Client: The target is a DUF4252 domain-containing protein from Myroides: MNKILHFTSIVFFALFSASMTYAQDDFAKFEKNKQINNVIVNKKMFEMMANVKVETNTDEERAYFDLIKKLTMLKVFNSSASQVKPEMKTTVNNYISTQGLKEVINKKDNNSIITIYIDKEGNSKNASQLVMFNEGIVDGQESIIMLITGQFSLDELTALTNKMKLPLGNTLKNLK

The starting nanobody, numbered sequentially along its chain, is: EVQLVESGGGLVQAGGSLRLSCVASGITIGGLAMAWYRQPPGNERDWVATIGITTIDYADSVKGRFTVSRDNAKNTLYLQMNSLEPEDTATYYCWDNFYGIWGQGTLVTVSS

Predicted complex (target, then binder):
Amino acid sequence: MNKILHFTSIVFFALFSASMTYAQDDFAKFEKNKQINNVIVNKKMFEMMANVKVETNTDEERAYFDLIKKLTMLKVFNSSASQVKPEMKTTVNNYISTQGLKEVINKKDNNSIITIYIDKEGNSKNASQLVMFNEGIVDGQESIIMLITGQFSLDELTALTNKMKLPLGNTLKNLK
Amino acid sequence: EVQLVESGGGLVQAGGSLRLSCVASGITIGGLAMAWYRQPPGNERDWVATIGITTIDYADSVKGRFTVSRDNAKNTLYLQMNSLEPEDTATYYCWDNFYGIWGQGTLVTVSS
């Protein structure tokens, strides 16, 4: 009985680790493309941000400081260049499919389609991965990919969006 | 200790240009929303520009004349000010939206 449970735990951990490693490789090609702007905040950067001491603390400030301690990655890629936007769409769609992410929001206006995905087993109170894709559907309209990983609720992200001016701000507020 | 230190202010004739710098220490500004404010003599602080992750916004009074940018390798925020007018005379402040921290300011005087 103990040997079976131990083996099951090891297999589960290995599968989880492989999925996360595979996920990070999909967007690396965009980091060196001069037509694609990028912002990357890794776990070490979040740890440094969380260790800064500030003298004033509101409830909102405490909320986003508590959140950034649980984040492991933020990546944002954006471009309006017509020759790279199709590749951005293909790459995010492949990532969504490979990671098994589920759609939780789809909004469309005249210029863009905004879709938000979270991990398959996640929900609004507990997620480990969020992808936002803002697809610019007219010439000159910017496309944006945002990836957030860690441990979070969608409500917790609202406080962060205001303080970092993330491209998710109003969309996340509507989920509440 | 977290500090934002502005520099590059000075006396300039109307129509001239200046570039302000804001060097951050104790924090990394890459991925943060940063802003410039200014305080004209005897007046309140006015918003000038904000640089976020994907967007840059300007006050109407400076659009087309001022440009905000940053260099993450130098941990520095910039404000390029062109076509300066006497009304641009103010102390210019760098501000970190994430931590709520102000710099000490750099004075810009635009003579007619």
């Amino acid at each position: 009985m103990n040997k079976i449970l131990h083996f099951t735990s090891i297999v589960f951990f290995a599968l989880f680790s492989a999925s996360m490693t595979y996920a990070q490789d999909d967007f690396a090609k965009f980091e060196k493309n001069k037509q694609i702007n990028n912002v990357i905040v890794n776990k070490k950067m979040f740890e440094m941000m969380a260790n800064v001491k500030v003298e004033t603390n509101t409830d909102e400030e405490r909320a986003y400081f508590d959140l950034i301690k649980k984040l492991t990655m933020l990546k944002v890629f954006n471009s309006s260049a017509s020759q790279v936007k199709p590749e951005m769409k293909t790459t995010v769609n492949n990532y969504i499919s490979t990671q098994g992410l589920k759609e939780v929001i789809n909004k469309k206006d005249n210029n863009s389609i905004i879709t938000i995905y979270i991990d398959k087993e996640g929900n609004s109170k507990n997620a480990s991965q969020l992808v936002m894709f803002n697809e610019g559907i007219v010439d000159g309209q910017e496309s944006i990919i945002m990836l957030i990983t860690g441990q979070f609720s969608l409500d917790e992200l609202t406080a962060l969006t205001n303080k970092m001016k993330l491209p998710l701000g109003n969309t996340l507020k509507n989920l509440k | 200790e977290v500090q934002l230190v502005e520099s590059g202010g000075g006396l300039v004739q109307a129509g001239g240009s200046l570039r302000l710098s804001c060097v951050a220490s104790g924090i990394t500004i890459g991925g943060l929303a940063m802003a410039w404010y200014r305080q004209p003599p005897g007046n309140e602080r006015d918003w000038v520009a904000t640089i976020g992750i994907t967007t840059i916004d300007y006050a109407d009074s400076v659009k087309g004349r001022f440009t905000v940018s940053r260099d993450n390798a130098k941990n520095t925020l910039y404000l390029q000010m062109n076509s300066l007018e006497p009304e641009d005379t103010a102390t210019y402040y760098c501000w970190d939206n994430f931590y709520g921290i102000w710099g000490q300011g750099t004075l810009v005087t635009v003579s007619s």

How does it sit?

Consultant: All the structures and binding outcomes here come from computation, not experiment. In CDR1, I27 rests on target V52, and A33 on target M164 and K165. In CDR2, I53 meets a hydrophobic patch of target V39, V76, M164 and L166, while T54 lies against target N78. In CDR3, N97 and Y99 hydrogen-bond to target backbone, and F98 nestles among helical target residues including M49, Y64 and F65.

Client: What does the first step, T28->Y/G31->L, do?

Consultant: Predicted affinity increases, and this becomes the parent sequence. Binder G31 only grazed the target, whereas leucine packs against target V41 and M45. Y28 makes no steady contact, so the likelier cause is leucine covering hydrophobic surface, though the two mutations aren't separated.

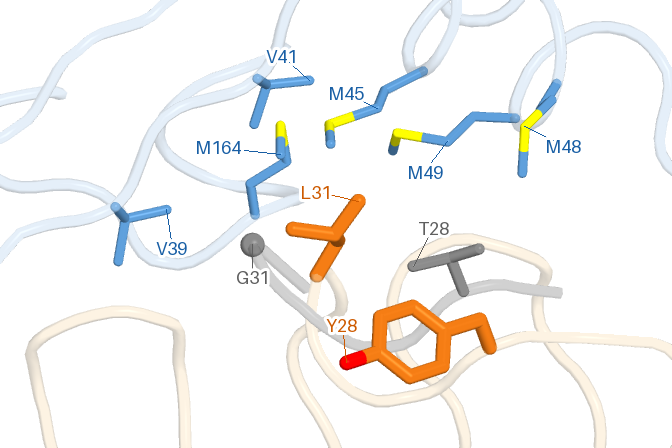
G31->L and T28->Y near target V41, M45 and M48, with old side chains gray, new ones orange and target residues blue. Dashes in these pictures mark polar contacts in a single prediction; the text counts only contacts that most of the models share.

Client: What about N97->E/Y99->L in CDR3?

Consultant: Computed binding goes down sharply, with no reliable pose. N97 hydrogen-bonded to the backbone of target K163, and Y99 to that of target M49. Neither new side chain can donate such a bond, which may be the trouble.

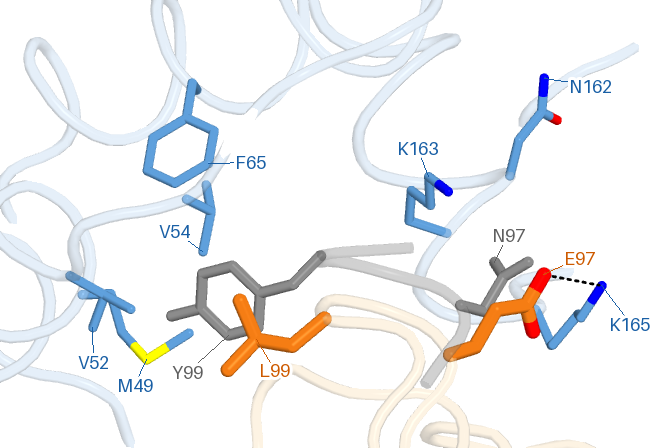
Y99->L and N97->E beside target M49, V52, F65 and K163.

Client: And I27->F/G52->V/T54->V?

Consultant: That is a much poorer predicted binder, again without a dependable placement. In the parent, I27 touches target V52, T54 touches target V76, and G52 skims target M164 and K165. Added bulk might crowd the interface, but the blame can't be assigned.

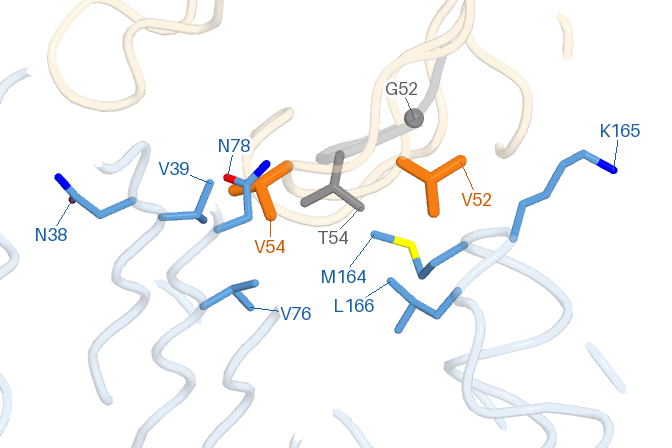
T54->V and G52->V near target V76, M164 and K165.

Client: How does I53->L/T54->V fare in CDR2?

Consultant: It is expected to be a stronger binder, and both mutations are kept. L53 retains target V39 but loses L166, V54 lies on target V76 as threonine did, and binder L31 gains target M49. A less polar side chain may suit V76. Since valine is tolerated here, suspicion for the previous step shifts to binder F27 or V52.

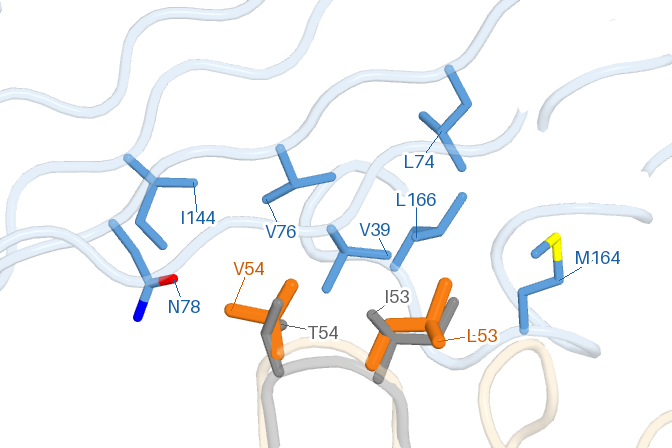
I53->L and T54->V among target V39, V76 and L166.

Client: What happens with G30->T/T55->S/Y99->K?

Consultant: Computed binding goes up, giving a new parent sequence with a shifted pose. Y99 lay on target M49, V52, V54 and F65; lysine instead forms a salt bridge with target E61 and a hydrogen bond to the backbone of target E55. Binder Y28 now reaches target M49 and V52, and I27 moves onto target F65. T30 and S55 contribute little contact, so charge pairing and the repositioned CDR1 are plausible explanations.

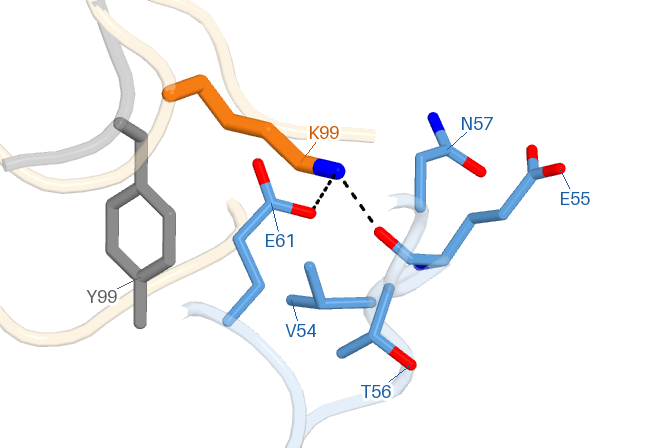
Y99->K near target E55 and E61, with the old binder laid onto the new pose.

Client: Next is T30->S/L32->G in CDR1.

Consultant: Predicted affinity decreases steeply. L32 packed against target Y64 and K163, and glycine has no side chain to replace it. Binder I27 and Y28 also lose hydrophobic contacts, which new hydrogen bonds elsewhere apparently don't offset. Position 30 is marginal either way.

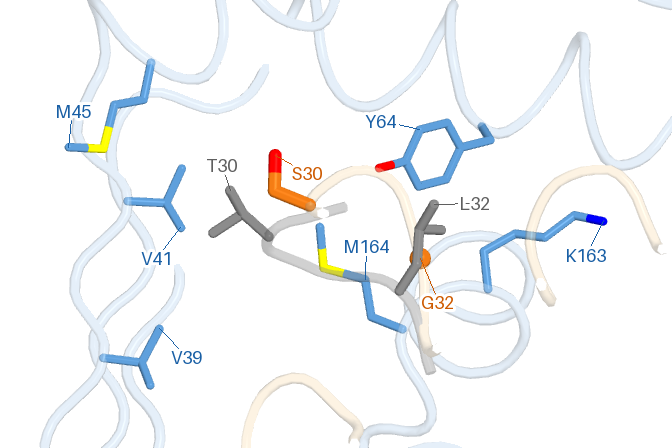
L32->G and T30->S near target V39, V41, Y64 and K163.

Client: And L32->Q/F98->Y?

Consultant: The result is expected to be a far weaker binder. Q32 swaps leucine's packing for a hydrogen bond to target Y64. Y98 keeps target E61, Y64 and F65 but loses target V54. Both mutations add polar groups, perhaps where shedding water costs more than it returns.

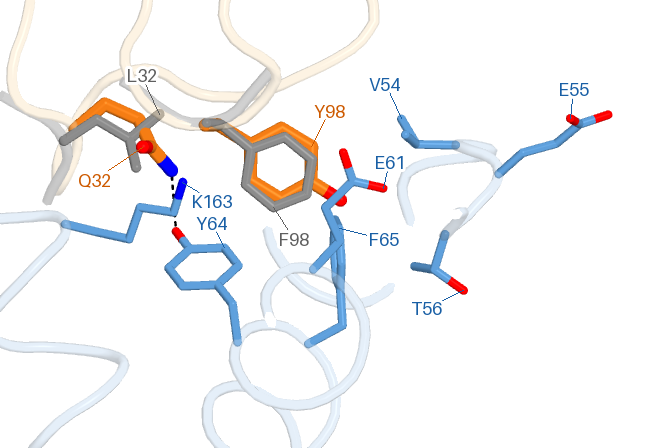
F98->Y and L32->Q beside target E61, Y64, F65 and K163.

Client: What comes of G26->P/V54->H?

Consultant: Computed binding falls a long way, and the pose becomes uncertain. Binder V54 sat against target N78, I144 and L166, a largely nonpolar site that may not suit histidine. Alternatively, proline may distort CDR1 where glycine brushed the target loop around K53.

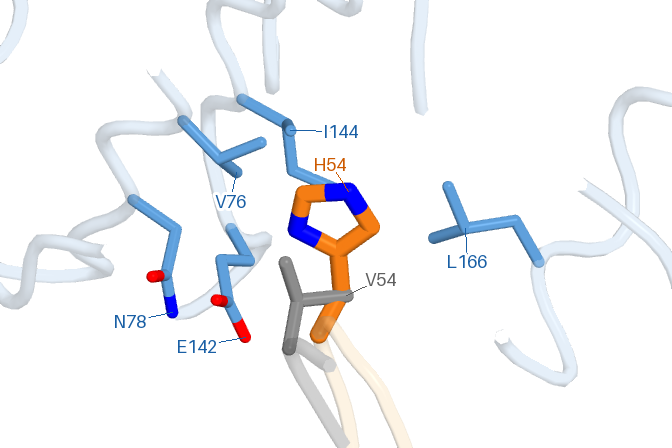
V54->H near target N78, I144 and L166, with the variant laid onto the earlier design's pose.

Client: How about G26->V/Y28->W/L32->V?

Consultant: It is a markedly poorer predicted binder. V26 picks up target V52, and W28 trades target M48 for target V54. However, the shorter V32 hardly reaches target Y64 and K163, and binder I27 loses target F65. Extra contact along the target loop seems not to repay the loss on its helices.

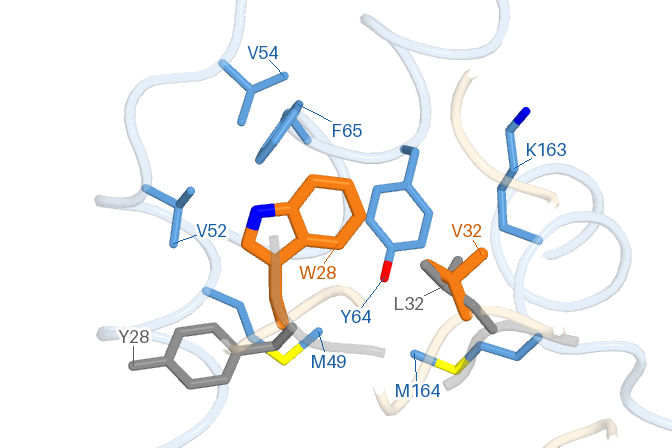
Y28->W and L32->V near target M49, V52, Y64 and K163.

Client: What does L53->S/V54->P do?

Consultant: Predicted affinity drops substantially. S53 preserves a backbone hydrogen bond with target M164 but gives up leucine's packing on target V39, V76 and M164. P54 gains target V76 and loses L166. Uncovering that hydrophobic patch probably hurts, and proline may also constrain the loop.

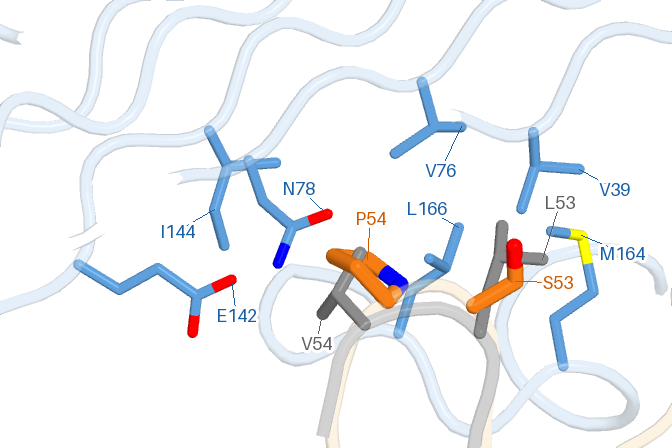
V54->P and L53->S among target V39, V76, I144 and L166.

Client: And L32->E/F98->Y?

Consultant: Computed binding goes down heavily. E32 forms a salt bridge with target K163 but lacks leucine's contact with target Y64. Y98 loses target V54 and F65, and binder N97 loses its hold on target K163. A new charge pair doesn't guarantee a gain, though tyrosine may share the blame.

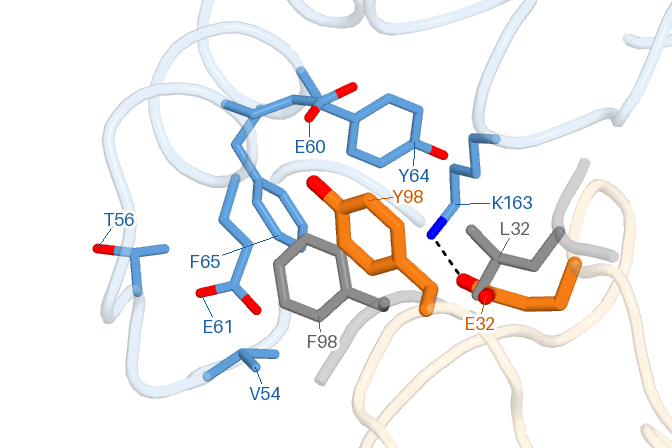
F98->Y and L32->E beside target Y64, F65 and K163.

Client: What about T30->Q/V54->W?

Consultant: This is expected to be a weaker binder, though the drop is less severe. Q30 reaches target M45. W54 keeps valine's partners, adds target V39, V76 and P167, and hydrogen-bonds to the backbone of target K165. Binder I27 loses target F65, but otherwise the richer contacts don't explain the decline.

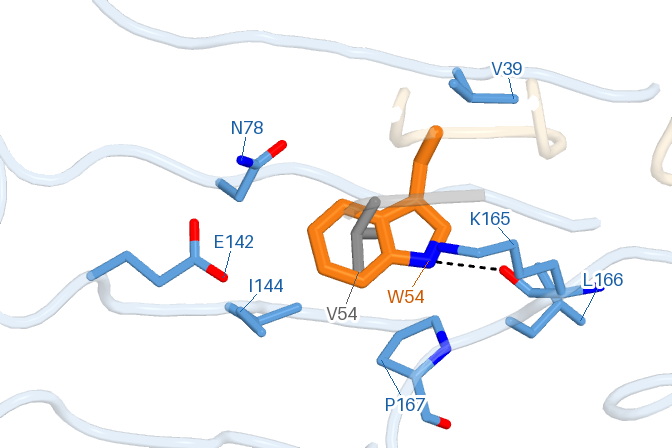
V54->W near target V39, N78, I144, K165, L166 and P167.

Client: Suppose the next step is Y28->T/L31->G.

Consultant: Predicted affinity decreases greatly. This restores both starting residues. In the parent, L31 fills a hydrophobic pocket of target F46, M49, L74 and L160, which glycine vacates. T28 keeps target M49 but loses M48 and V52. A new salt bridge from binder D57 to target K165 doesn't rescue it, suggesting that this pair's packing matters more.

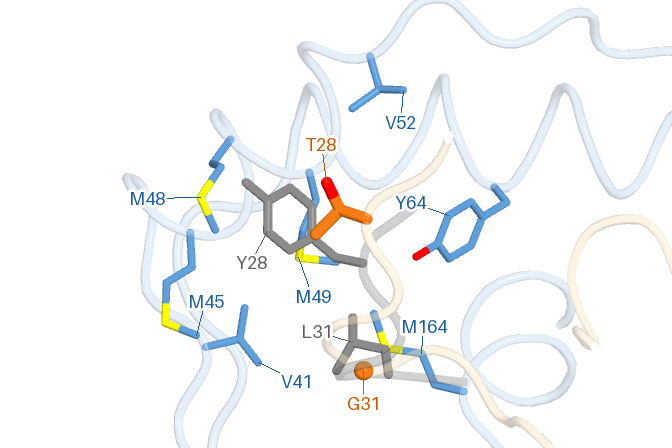
L31->G and Y28->T near target M48, M49, V52 and M164.

Client: How does N97->Q/F98->K turn out?

Consultant: It is a far poorer predicted binder, with no convincing pose. N97 fitted against target K163, and F98 against target Y64 and F65. Lysine puts a charge in place of an aromatic ring, and glutamine may be too long for asparagine's spot.

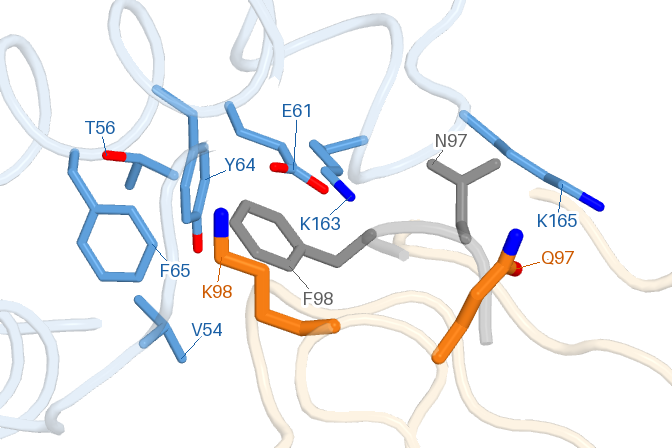
F98->K and N97->Q beside target Y64, F65 and K163.

Client: And L31->M/G52->D/K99->N?

Consultant: Computed binding is much lower, and the placement is unresolved. Methionine replaces the pocket's branched leucine with a more flexible chain, aspartate brings charge near target M164, and asparagine cannot form lysine's salt bridge with target E61. Any of these could be responsible.

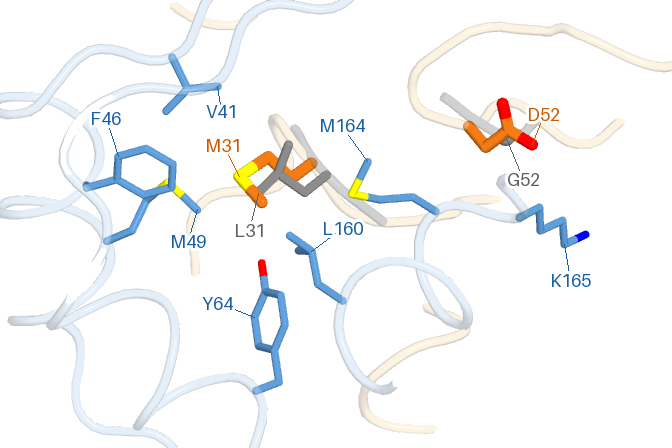
L31->M and G52->D near target F46, M49, L160 and M164.

Client: What happens with G52->A/L53->T?

Consultant: Predicted affinity increases, and this becomes the parent sequence. Alanine packs against target K165, where glycine merely skimmed M164. T53 keeps leucine's packing on target V39, V76 and M164, while its backbone hydrogen-bonds to target N37 instead of M164. Binder Y28 gains target M45, and L31 gains target V41. Threonine's methyl group may preserve packing that serine lost, although the accompanying mutations differ.

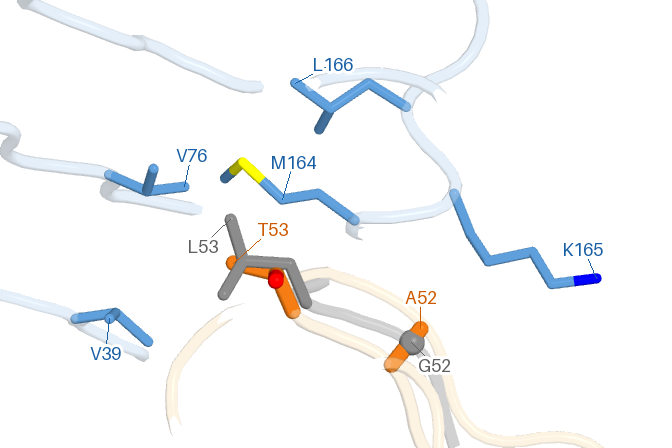
L53->T and G52->A among target V39, V76, M164 and K165.

Client: What about L32->F/F98->I?

Consultant: That is expected to be a much weaker binder, and the pose shifts. F32 leaves target Y64 and K163 for target V39, while I98 keeps target Y64 but loses E61 and F65. Binder Y28 comes off target M45 and M48. Both replacements are hydrophobic, so shape seems to matter too.

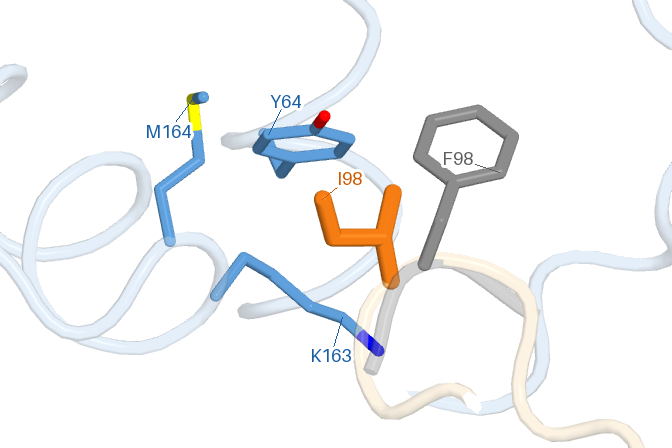
F98->I near target Y64, K163 and M164, with the old binder laid onto the new pose.

Client: And I27->Y/L31->T?

Consultant: Computed binding goes down drastically, leaving no trustworthy pose. Threonine is shorter and more polar than L31, so it probably fills the pocket around target F46, L74 and L160 poorly. Tyrosine may also fit badly where I27 met target F65.

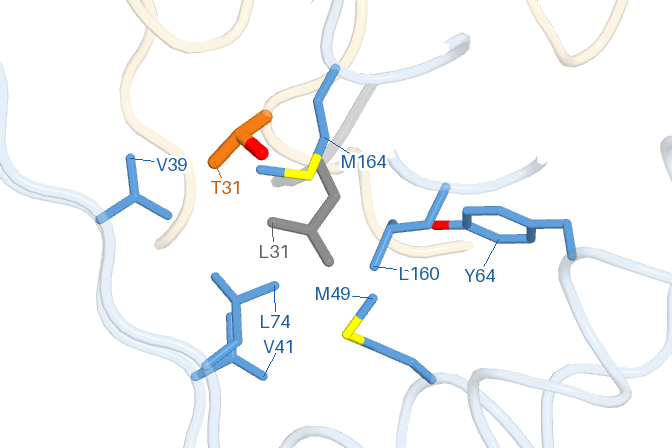
L31->T near target V41, M49, L74 and L160, with the variant laid onto the earlier design's pose.

Client: Which design comes out best overall?

Consultant: The one carrying T28->Y/G30->T/G31->L/G52->A/I53->T/T54->V/T55->S/Y99->K. It is a far better predicted binder than the start, with a confidently modelled interface: EVQLVESGGGLVQAGGSLRLSCVASGIYITLLAMAWYRQPPGNERDWVATIATVSIDYADSVKGRFTVSRDNAKNTLYLQMNSLEPEDTATYYCWDNFKGIWGQGTLVTVSS

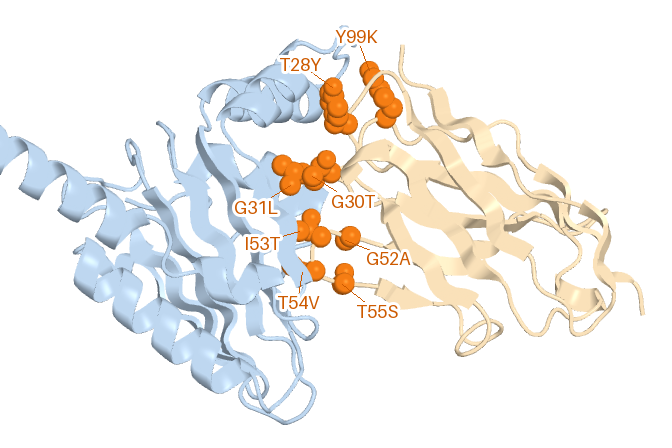
The final complex, with the target pale blue, the binder pale orange and side chains that differ from the start shown as orange spheres.

Client: So what does this target want from a binder?

Consultant: The predictions favor well-fitted hydrophobic side chains, though mutations always came in groups, so individual roles are inferred. In CDR1, that means L31 in the pocket of target V41, F46, M49, L74, L160 and M164, with Y28 across target M45, M48, M49 and V52. I27 covers target F65, and L32 covers target Y64 and K163.

In CDR2, they favor compact residues: A52 against target K165, T53 on target V39 and V76, and V54 by target I144 and L166. In CDR3, they favor N97 hydrogen-bonding to target K163, the F98 ring against target Y64 and F65, and a positive K99 paired with target E61.

They weigh against shrinking binder position 31, replacing L32, N97 or F98, going beyond alanine at 52, or putting rings at 27 or 54. Extra contacts, even salt bridges, are not expected to help if they come at the cost of that central packing.